The target is a phage protein from Gammaproteobacteria, possibly a single domain of it: MTDQQDDFMTEETLIETVKNQIEDGSPVAVKETLMRLVMTGNPREDAIEMMACALAVEVFDVMKNGAEFNQKRYKENLESLPDMSFMGDE

The starting binder is an antibody Fv: VH: EVQLVESGGGLVQPGRSLRLSCAASGFTVSDSSMHWVRQVPGKGLEWVSGIERLTRYTGYVKSVKGRFTISRDNAKNSLYLQMNSLRAEDTALYYCVKLEFLLDSSDYSSSWGQGTLVTVSS VL: DIQMTQSPSTLSASVGDRVTITCRASQSISNSLAWYQQKPGKAPKFLIYKASKLQRGTPSRFSGSGDGTEFSLTISSLQPDDFATYYCLEYYIYPLTFGQGTKVEIK

The predicted pose of the binder on its target:
Amino acid sequence: MTDQQDDFMTEETLIETVKNQIEDGSPVAVKETLMRLVMTGNPREDAIEMMACALAVEVFDVMKNGAEFNQKRYKENLESLPDMSFMGDE
Amino acid sequence: EVQLVESGGGLVQPGRSLRLSCAASGFTVSDSSMHWVRQVPGKGLEWVSGIERLTRYTGYVKSVKGRFTISRDNAKNSLYLQMNSLRAEDTALYYCVKLEFLLDSSDYSSSWGQGTLVTVSS
Amino acid sequence: DIQMTQSPSTLSASVGDRVTITCRASQSISNSLAWYQQKPGKAPKFLIYKASKLQRGTPSRFSGSGDGTEFSLTISSLQPDDFATYYCLEYYIYPLTFGQGTKVEIK
């Protein structure tokens, strides 16, 4: 029997990473997504949490599957918000 | 007021199972990241398991992976730790913990229960 | 997994002393470090998060510093209420890891 997942970034770290991306302005899609979500009626805190979920998809692939961070997928998932279907079932 | 009340501890033989419960009040368990932390009497703190609010990720310390399962029941506003194949080294006081370090809360970013004692002895 | 090495294990001090406790992480944890205080028979009490931010209710004589791998907790003027065991906690990645603890005792 193989072990299950070993490591994963905490929720606090994911949220802080998104906040740093917003402050840095990189990738551009993060700041653009924040502005769009706030303008369409989502509180800033909720918008950041949704973006942290999009980030989590990439972090999971990197940490569990050894993948490279997929910038294109990250951008596409950010642009889909508030649609969260990229999280999958559950 | 946030309250966390653990139960389900006791004396058991090695290889047996226990299920710890944590009843929460003053907040909704699904709105917070929830954890189990244990402490052997006279020793330090050890994080055991956690379940994330947003990603629903579940994590475990290496020594309990495959034996322990964290879960929550939102209808009962409760957190659980199913502990299978218990070993003497699992003997400890088990705390239920609410951890929130980054959210805008005017009150407590970390709340602990009183603990429930698990003793694993032949 | 991240290892947290806390020192010293025990520290003897008098009321009024300045005390410093350190934690070292085996890899960078940015500023994702918390400090807890624990007295016998009680659950730990949360003091500091993000390495240096005081939790509401933490006395101003407590301060935290550090970033990356080296962190410290300083009590500027030790009070009778401060004799306790102190723990650092990294919350950067799972599994979460506590330091071994530092017991601050009366000299």

H: and L: mark the antibody's heavy and light chains, numbered sequentially, and unprefixed residues are the target's. The site is acidic: a loop carrying Phe8 and Thr10 leads into a helix bearing Glu11, Glu12 and Glu16, with Glu49 on another helix nearby.

All structures and outcomes here come from modelling, and none has been checked by experiment. Each trial mutates the incumbent, the best design so far.

## Positions 52 and 54

What comes of arginine in place of H:Glu52 and phenylalanine in place of H:Leu54? Predicted affinity decreases. Arginine removes a like-charge pairing with Glu11 but forms no salt bridge. Phenylalanine shifts to Cys53 and Met84, and both positions lose their hydrogen bonds to Glu11, a plausible cost.

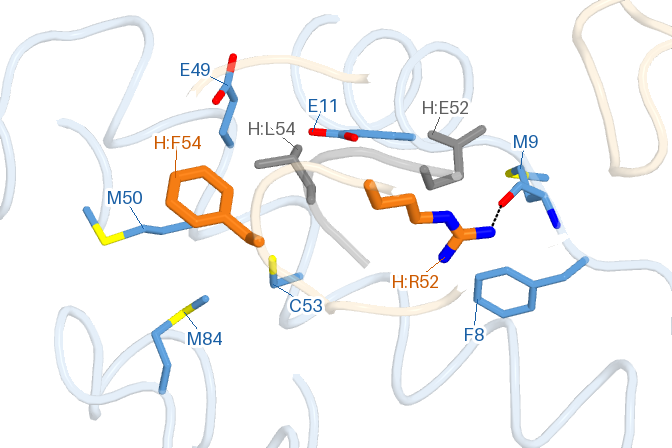
H:Arg52 and H:Phe54 near Glu11 and Cys53, with old side chains gray, new ones orange and target residues blue. Dashes in these pictures mark polar contacts in a single prediction; a bond that most other predictions lack is treated as absent in the text.

## Two tyrosines

What about serine in place of H:Tyr57 and phenylalanine in place of L:Tyr91? Predicted binding is about the same, so neither is kept. Serine still touches Phe8, while phenylalanine preserves the packing on Glu12 and the backbone hydrogen bond to Thr10.

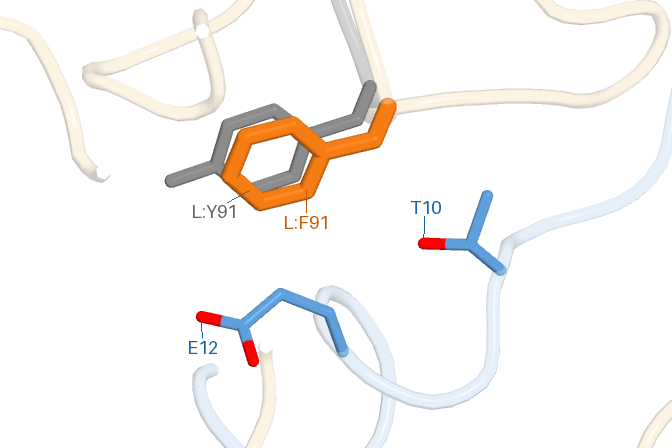
Phenylalanine in place of L:Tyr91, beside Thr10 and Glu12.

## Light-chain position 96

Does isoleucine in place of L:Leu96 matter? Predicted affinity holds level, and leucine stays. Either side chain only grazes Thr10.

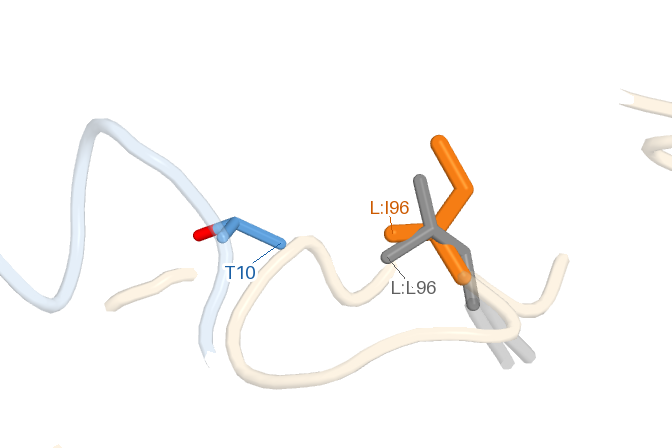
Isoleucine in place of L:Leu96, near Thr10.

## Positions 103 and 104

How about valine in place of H:Leu103 and arginine in place of H:Asp104? Predicted affinity increases, and this becomes the incumbent. Aspartate had no stable contact, whereas arginine forms salt bridges with Asp46 and Glu49. Valine, like leucine, only brushes Glu45. Matching the acidic surface is the likely benefit, though the mutations are not tested separately.

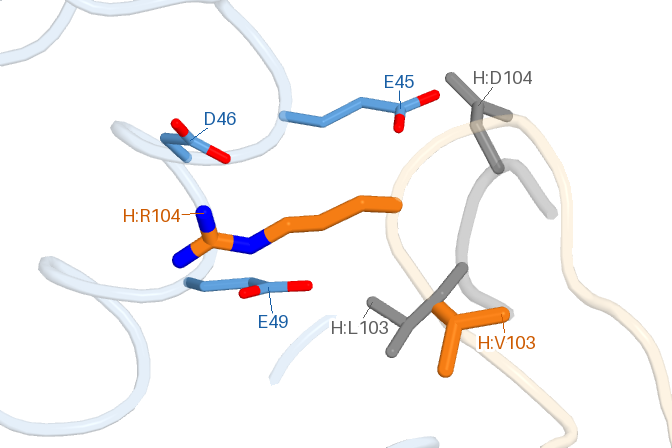
H:Val103 and H:Arg104 by Glu45, Asp46 and Glu49, with the old binder overlaid on the new pose.

## Beside Phe8

What does aspartate in place of H:Tyr57 do? Predicted binding is weaker. Aspartate touches Phe8 and Phe60 but loses tyrosine's hydrogen bond to the Asp6 backbone. Serine was tolerated here earlier, so negative charge near an acidic loop seems a likelier problem than small size.

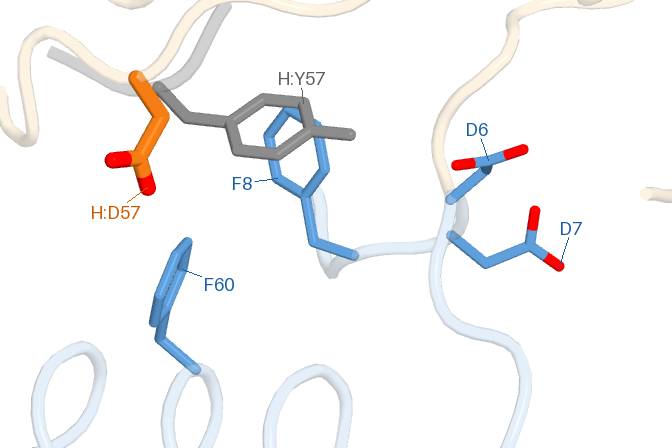
Aspartate in place of H:Tyr57, with Asp6, Asp7, Phe8 and Phe60.

## Positions 54 and 91

What follows from isoleucine in place of H:Leu54 and histidine in place of L:Tyr91? The design is more likely to bind, by the model, and both are kept. Isoleucine retains the contacts with Glu11 and Glu49 while trading Cys53 for hydrophobic Ile15. Histidine hydrogen-bonds to Glu12, where tyrosine only packed. Either could contribute.

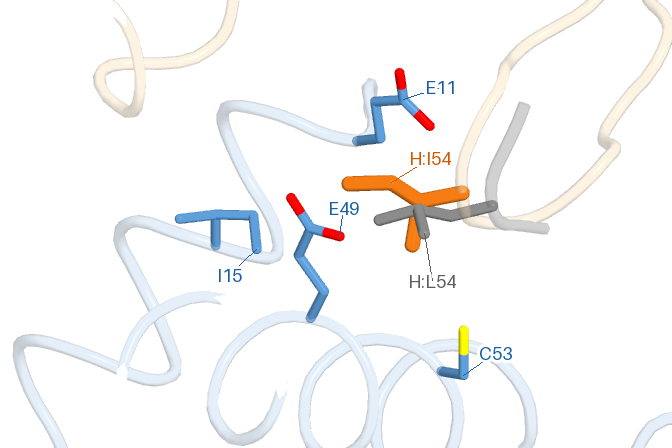
Isoleucine in place of H:Leu54, among Glu11, Ile15, Glu49 and Cys53.

## Positions 55 and 57

What about arginine in place of H:Thr55 and phenylalanine in place of H:Tyr57? Predicted affinity decreases. Position 55 gives up its backbone hydrogen bond to Glu11, and arginine finds only glancing contacts. Phenylalanine keeps Phe8 but lacks a hydroxyl for the Asp6 backbone.

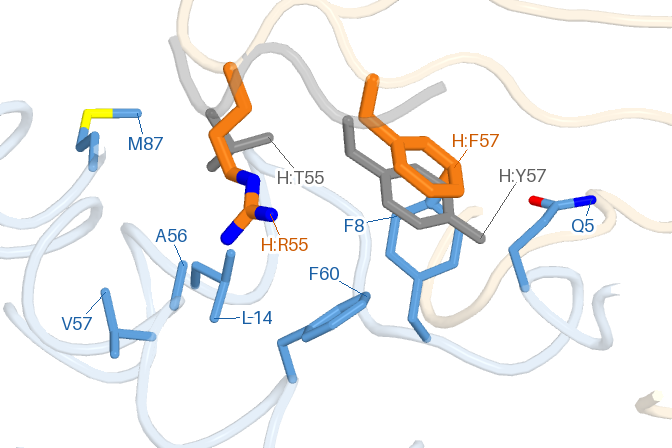
H:Arg55 and H:Phe57, with Phe8, Ala56, Phe60 and Met87.

## Positions 99 and 108

How does the design fare with arginine in place of H:Leu99 and leucine in place of H:Tyr108? Predicted binding is stronger, and both carry forward. Neither old residue had a lasting target contact. Arginine now forms a salt bridge with Glu12, probably the main gain, while leucine just grazes it. H:Phe101 and H:Val103 also settle against Ile15.

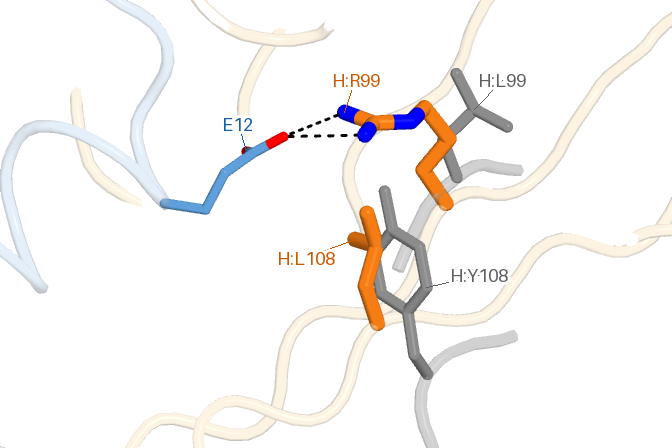
H:Arg99 and H:Leu108 beside Glu12.

## Positions 54 and 94

What happens with arginine in place of H:Ile54 and tryptophan in place of L:Tyr94? Predicted affinity decreases sharply. Arginine gains salt bridges with Asp46 and Glu49 but leaves Ile15, while H:Ser33 and H:Arg53 lose hydrogen bonds to Glu11. Tryptophan keeps tyrosine's contacts. New salt bridges apparently cannot make up for a disturbed fit.

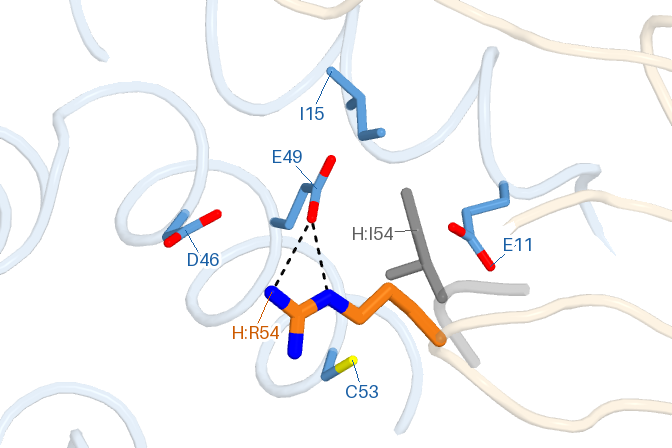
Arginine in place of H:Ile54, with Glu11, Ile15, Asp46 and Glu49.

## Positions 56 and 95

And lysine in place of H:Arg56, with tyrosine in place of L:Pro95? The design is far less likely to bind, by the model. Arginine packed against Glu90 and proline brushed Asp7, but the variant has no reliable pose to compare. Losing proline may reshape its loop, though that is conjecture.

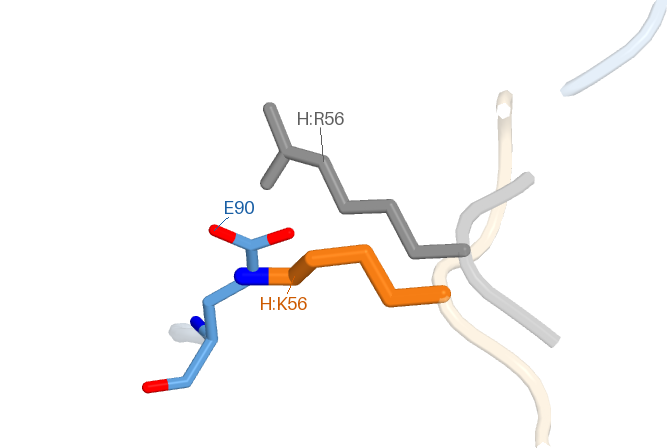
Lysine in place of H:Arg56 near Glu90, with the variant overlaid on the earlier pose.

## Positions 103 and 94

What comes of phenylalanine in place of H:Val103 and arginine in place of L:Tyr94? Predicted binding is much weaker. Phenylalanine keeps valine's packing partners but loses the backbone hydrogen bond to Lys19, and H:Ser106 also lets go of Lys19. Arginine gives up tyrosine's packing on Thr10. Either mutation could be responsible.

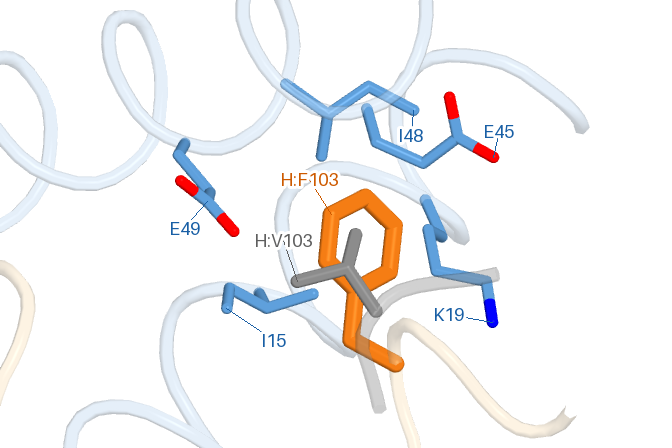
Phenylalanine in place of H:Val103, among Ile15, Lys19, Glu45, Ile48 and Glu49.

## The hydroxyl at 57

What does phenylalanine in place of H:Tyr57 do alone? Predicted affinity is essentially unchanged, and tyrosine stays. Phe8 packing survives, and the lost bond to Asp6 appears dispensable. That points to H:Arg55 as the earlier pair's problem, although the incumbent has since changed.

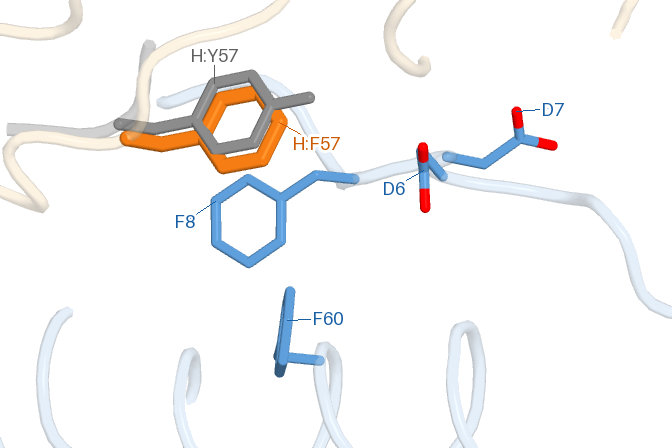
Phenylalanine in place of H:Tyr57, with Asp6, Phe8 and Phe60.

## Positions 54 and 106

How about threonine in place of H:Ile54 and arginine in place of H:Ser106? Predicted affinity decreases steeply. Threonine adds a hydrogen bond to Glu11 but loses Ile15. Arginine forfeits serine's hydrogen bonds to Glu16 and Lys19 and finds no stable partner. Both losses may matter.

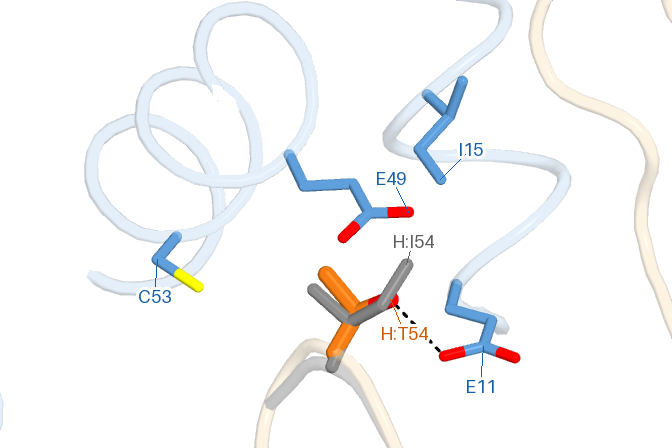
Threonine in place of H:Ile54, with Glu11, Ile15 and Glu49.

## Light-chain position 91

What about tyrosine in place of L:His91? Predicted binding hardly moves, so histidine remains. Packing replaces the hydrogen bond to Glu12, and the backbone bond to Thr10 persists. This suggests H:Ile54 supplied most of their earlier joint gain.

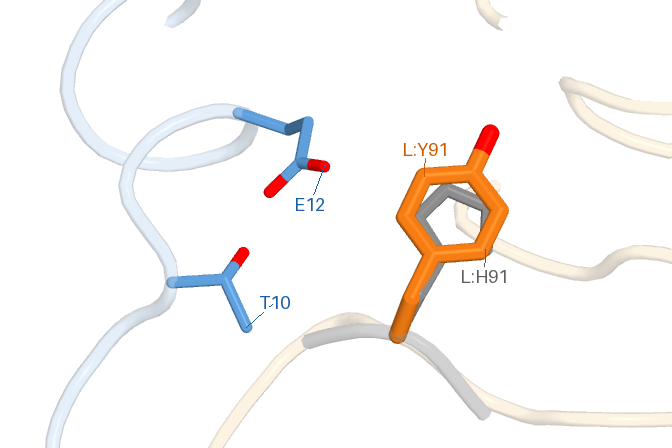
Tyrosine in place of L:His91, beside Thr10 and Glu12.

## Around Glu12

What follows from leucine in place of H:Arg99 and valine in place of H:Leu108? Predicted binding is weaker. Neither holds a target contact, so the Glu12 salt bridge disappears, and H:Phe101 and H:Val103 leave Ile15. This supports the value of H:Arg99 without isolating it.

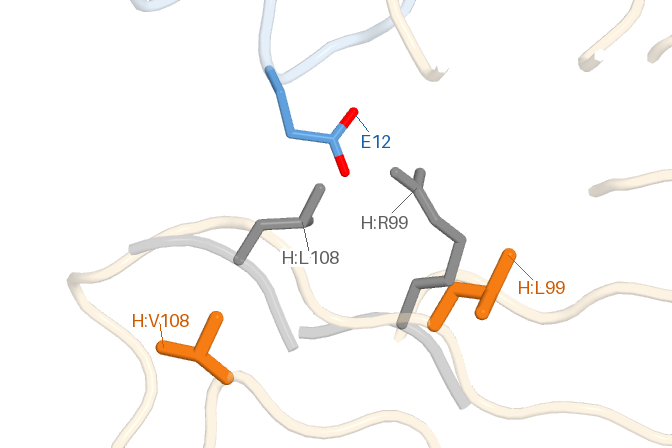
H:Leu99 and H:Val108 near Glu12.

## Heavy-chain position 33

Does threonine in place of H:Ser33 change anything? Predicted affinity increases, and the mutation is kept. Both residues hydrogen-bond to Glu11. Elsewhere, L:Tyr92 gains packing on Met9 and H:Tyr57 releases Asp6. The contacts do not clearly explain the gain, though the extra methyl group may steady the hydroxyl.

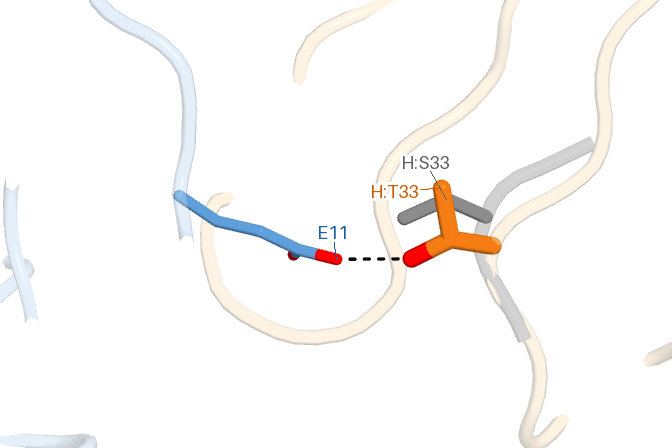
Threonine in place of H:Ser33, beside Glu11.

## What this target wants

The best design overall, with predicted binding far stronger than at the start, is: VH: EVQLVESGGGLVQPGRSLRLSCAASGFTVSDSTMHWVRQVPGKGLEWVSGIERITRYTGYVKSVKGRFTISRDNAKNSLYLQMNSLRAEDTALYYCVKREFLVRSSDLSSSWGQGTLVTVSS VL: DIQMTQSPSTLSASVGDRVTITCRASQSISNSLAWYQQKPGKAPKFLIYKASKLQRGTPSRFSGSGDGTEFSLTISSLQPDDFATYYCLEHYIYPLTFGQGTKVEIK

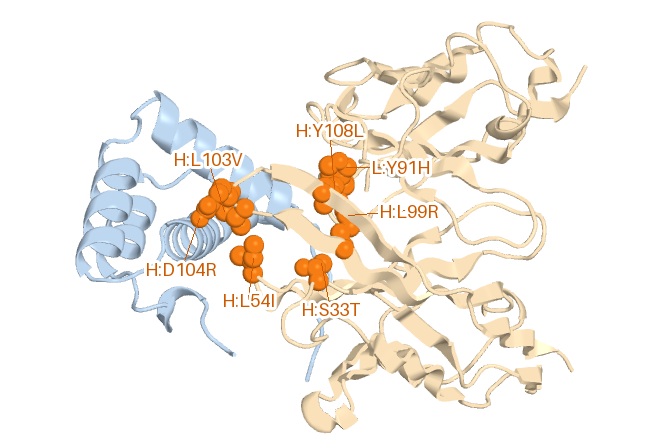
The final complex, with the target pale blue, the binder pale orange and mutated side chains as orange spheres.

The predictions favor positive charge where it reaches an acid without displacing other contacts. H:Arg99 pairs with Glu12, H:Arg104 now with Glu45, H:Arg53 with Glu49 and L:Lys50 with Glu16.

They also favor hydrogen bonds around Glu11, from H:Thr33 and the backbone of H:Arg53 and H:Ile54, and a small polar H:Ser106 against Glu16 and Lys19. Branched hydrophobic side chains, H:Ile54 and H:Val103, cover Ile15 together with H:Phe101. The backbone of L:His91, L:Tyr92 and L:Tyr94 holds Phe8 and Thr10. Light-chain position 91 accepts several rings, and heavy-chain position 57 accepts several neutral side chains.

The model argues against aspartate at heavy-chain position 57 and against adding arginine indiscriminately. With less certainty, because these mutations came in pairs, it also disfavors bulky or polar replacements for H:Ile54, a large ring in place of H:Val103, and replacing L:Tyr94 or L:Pro95.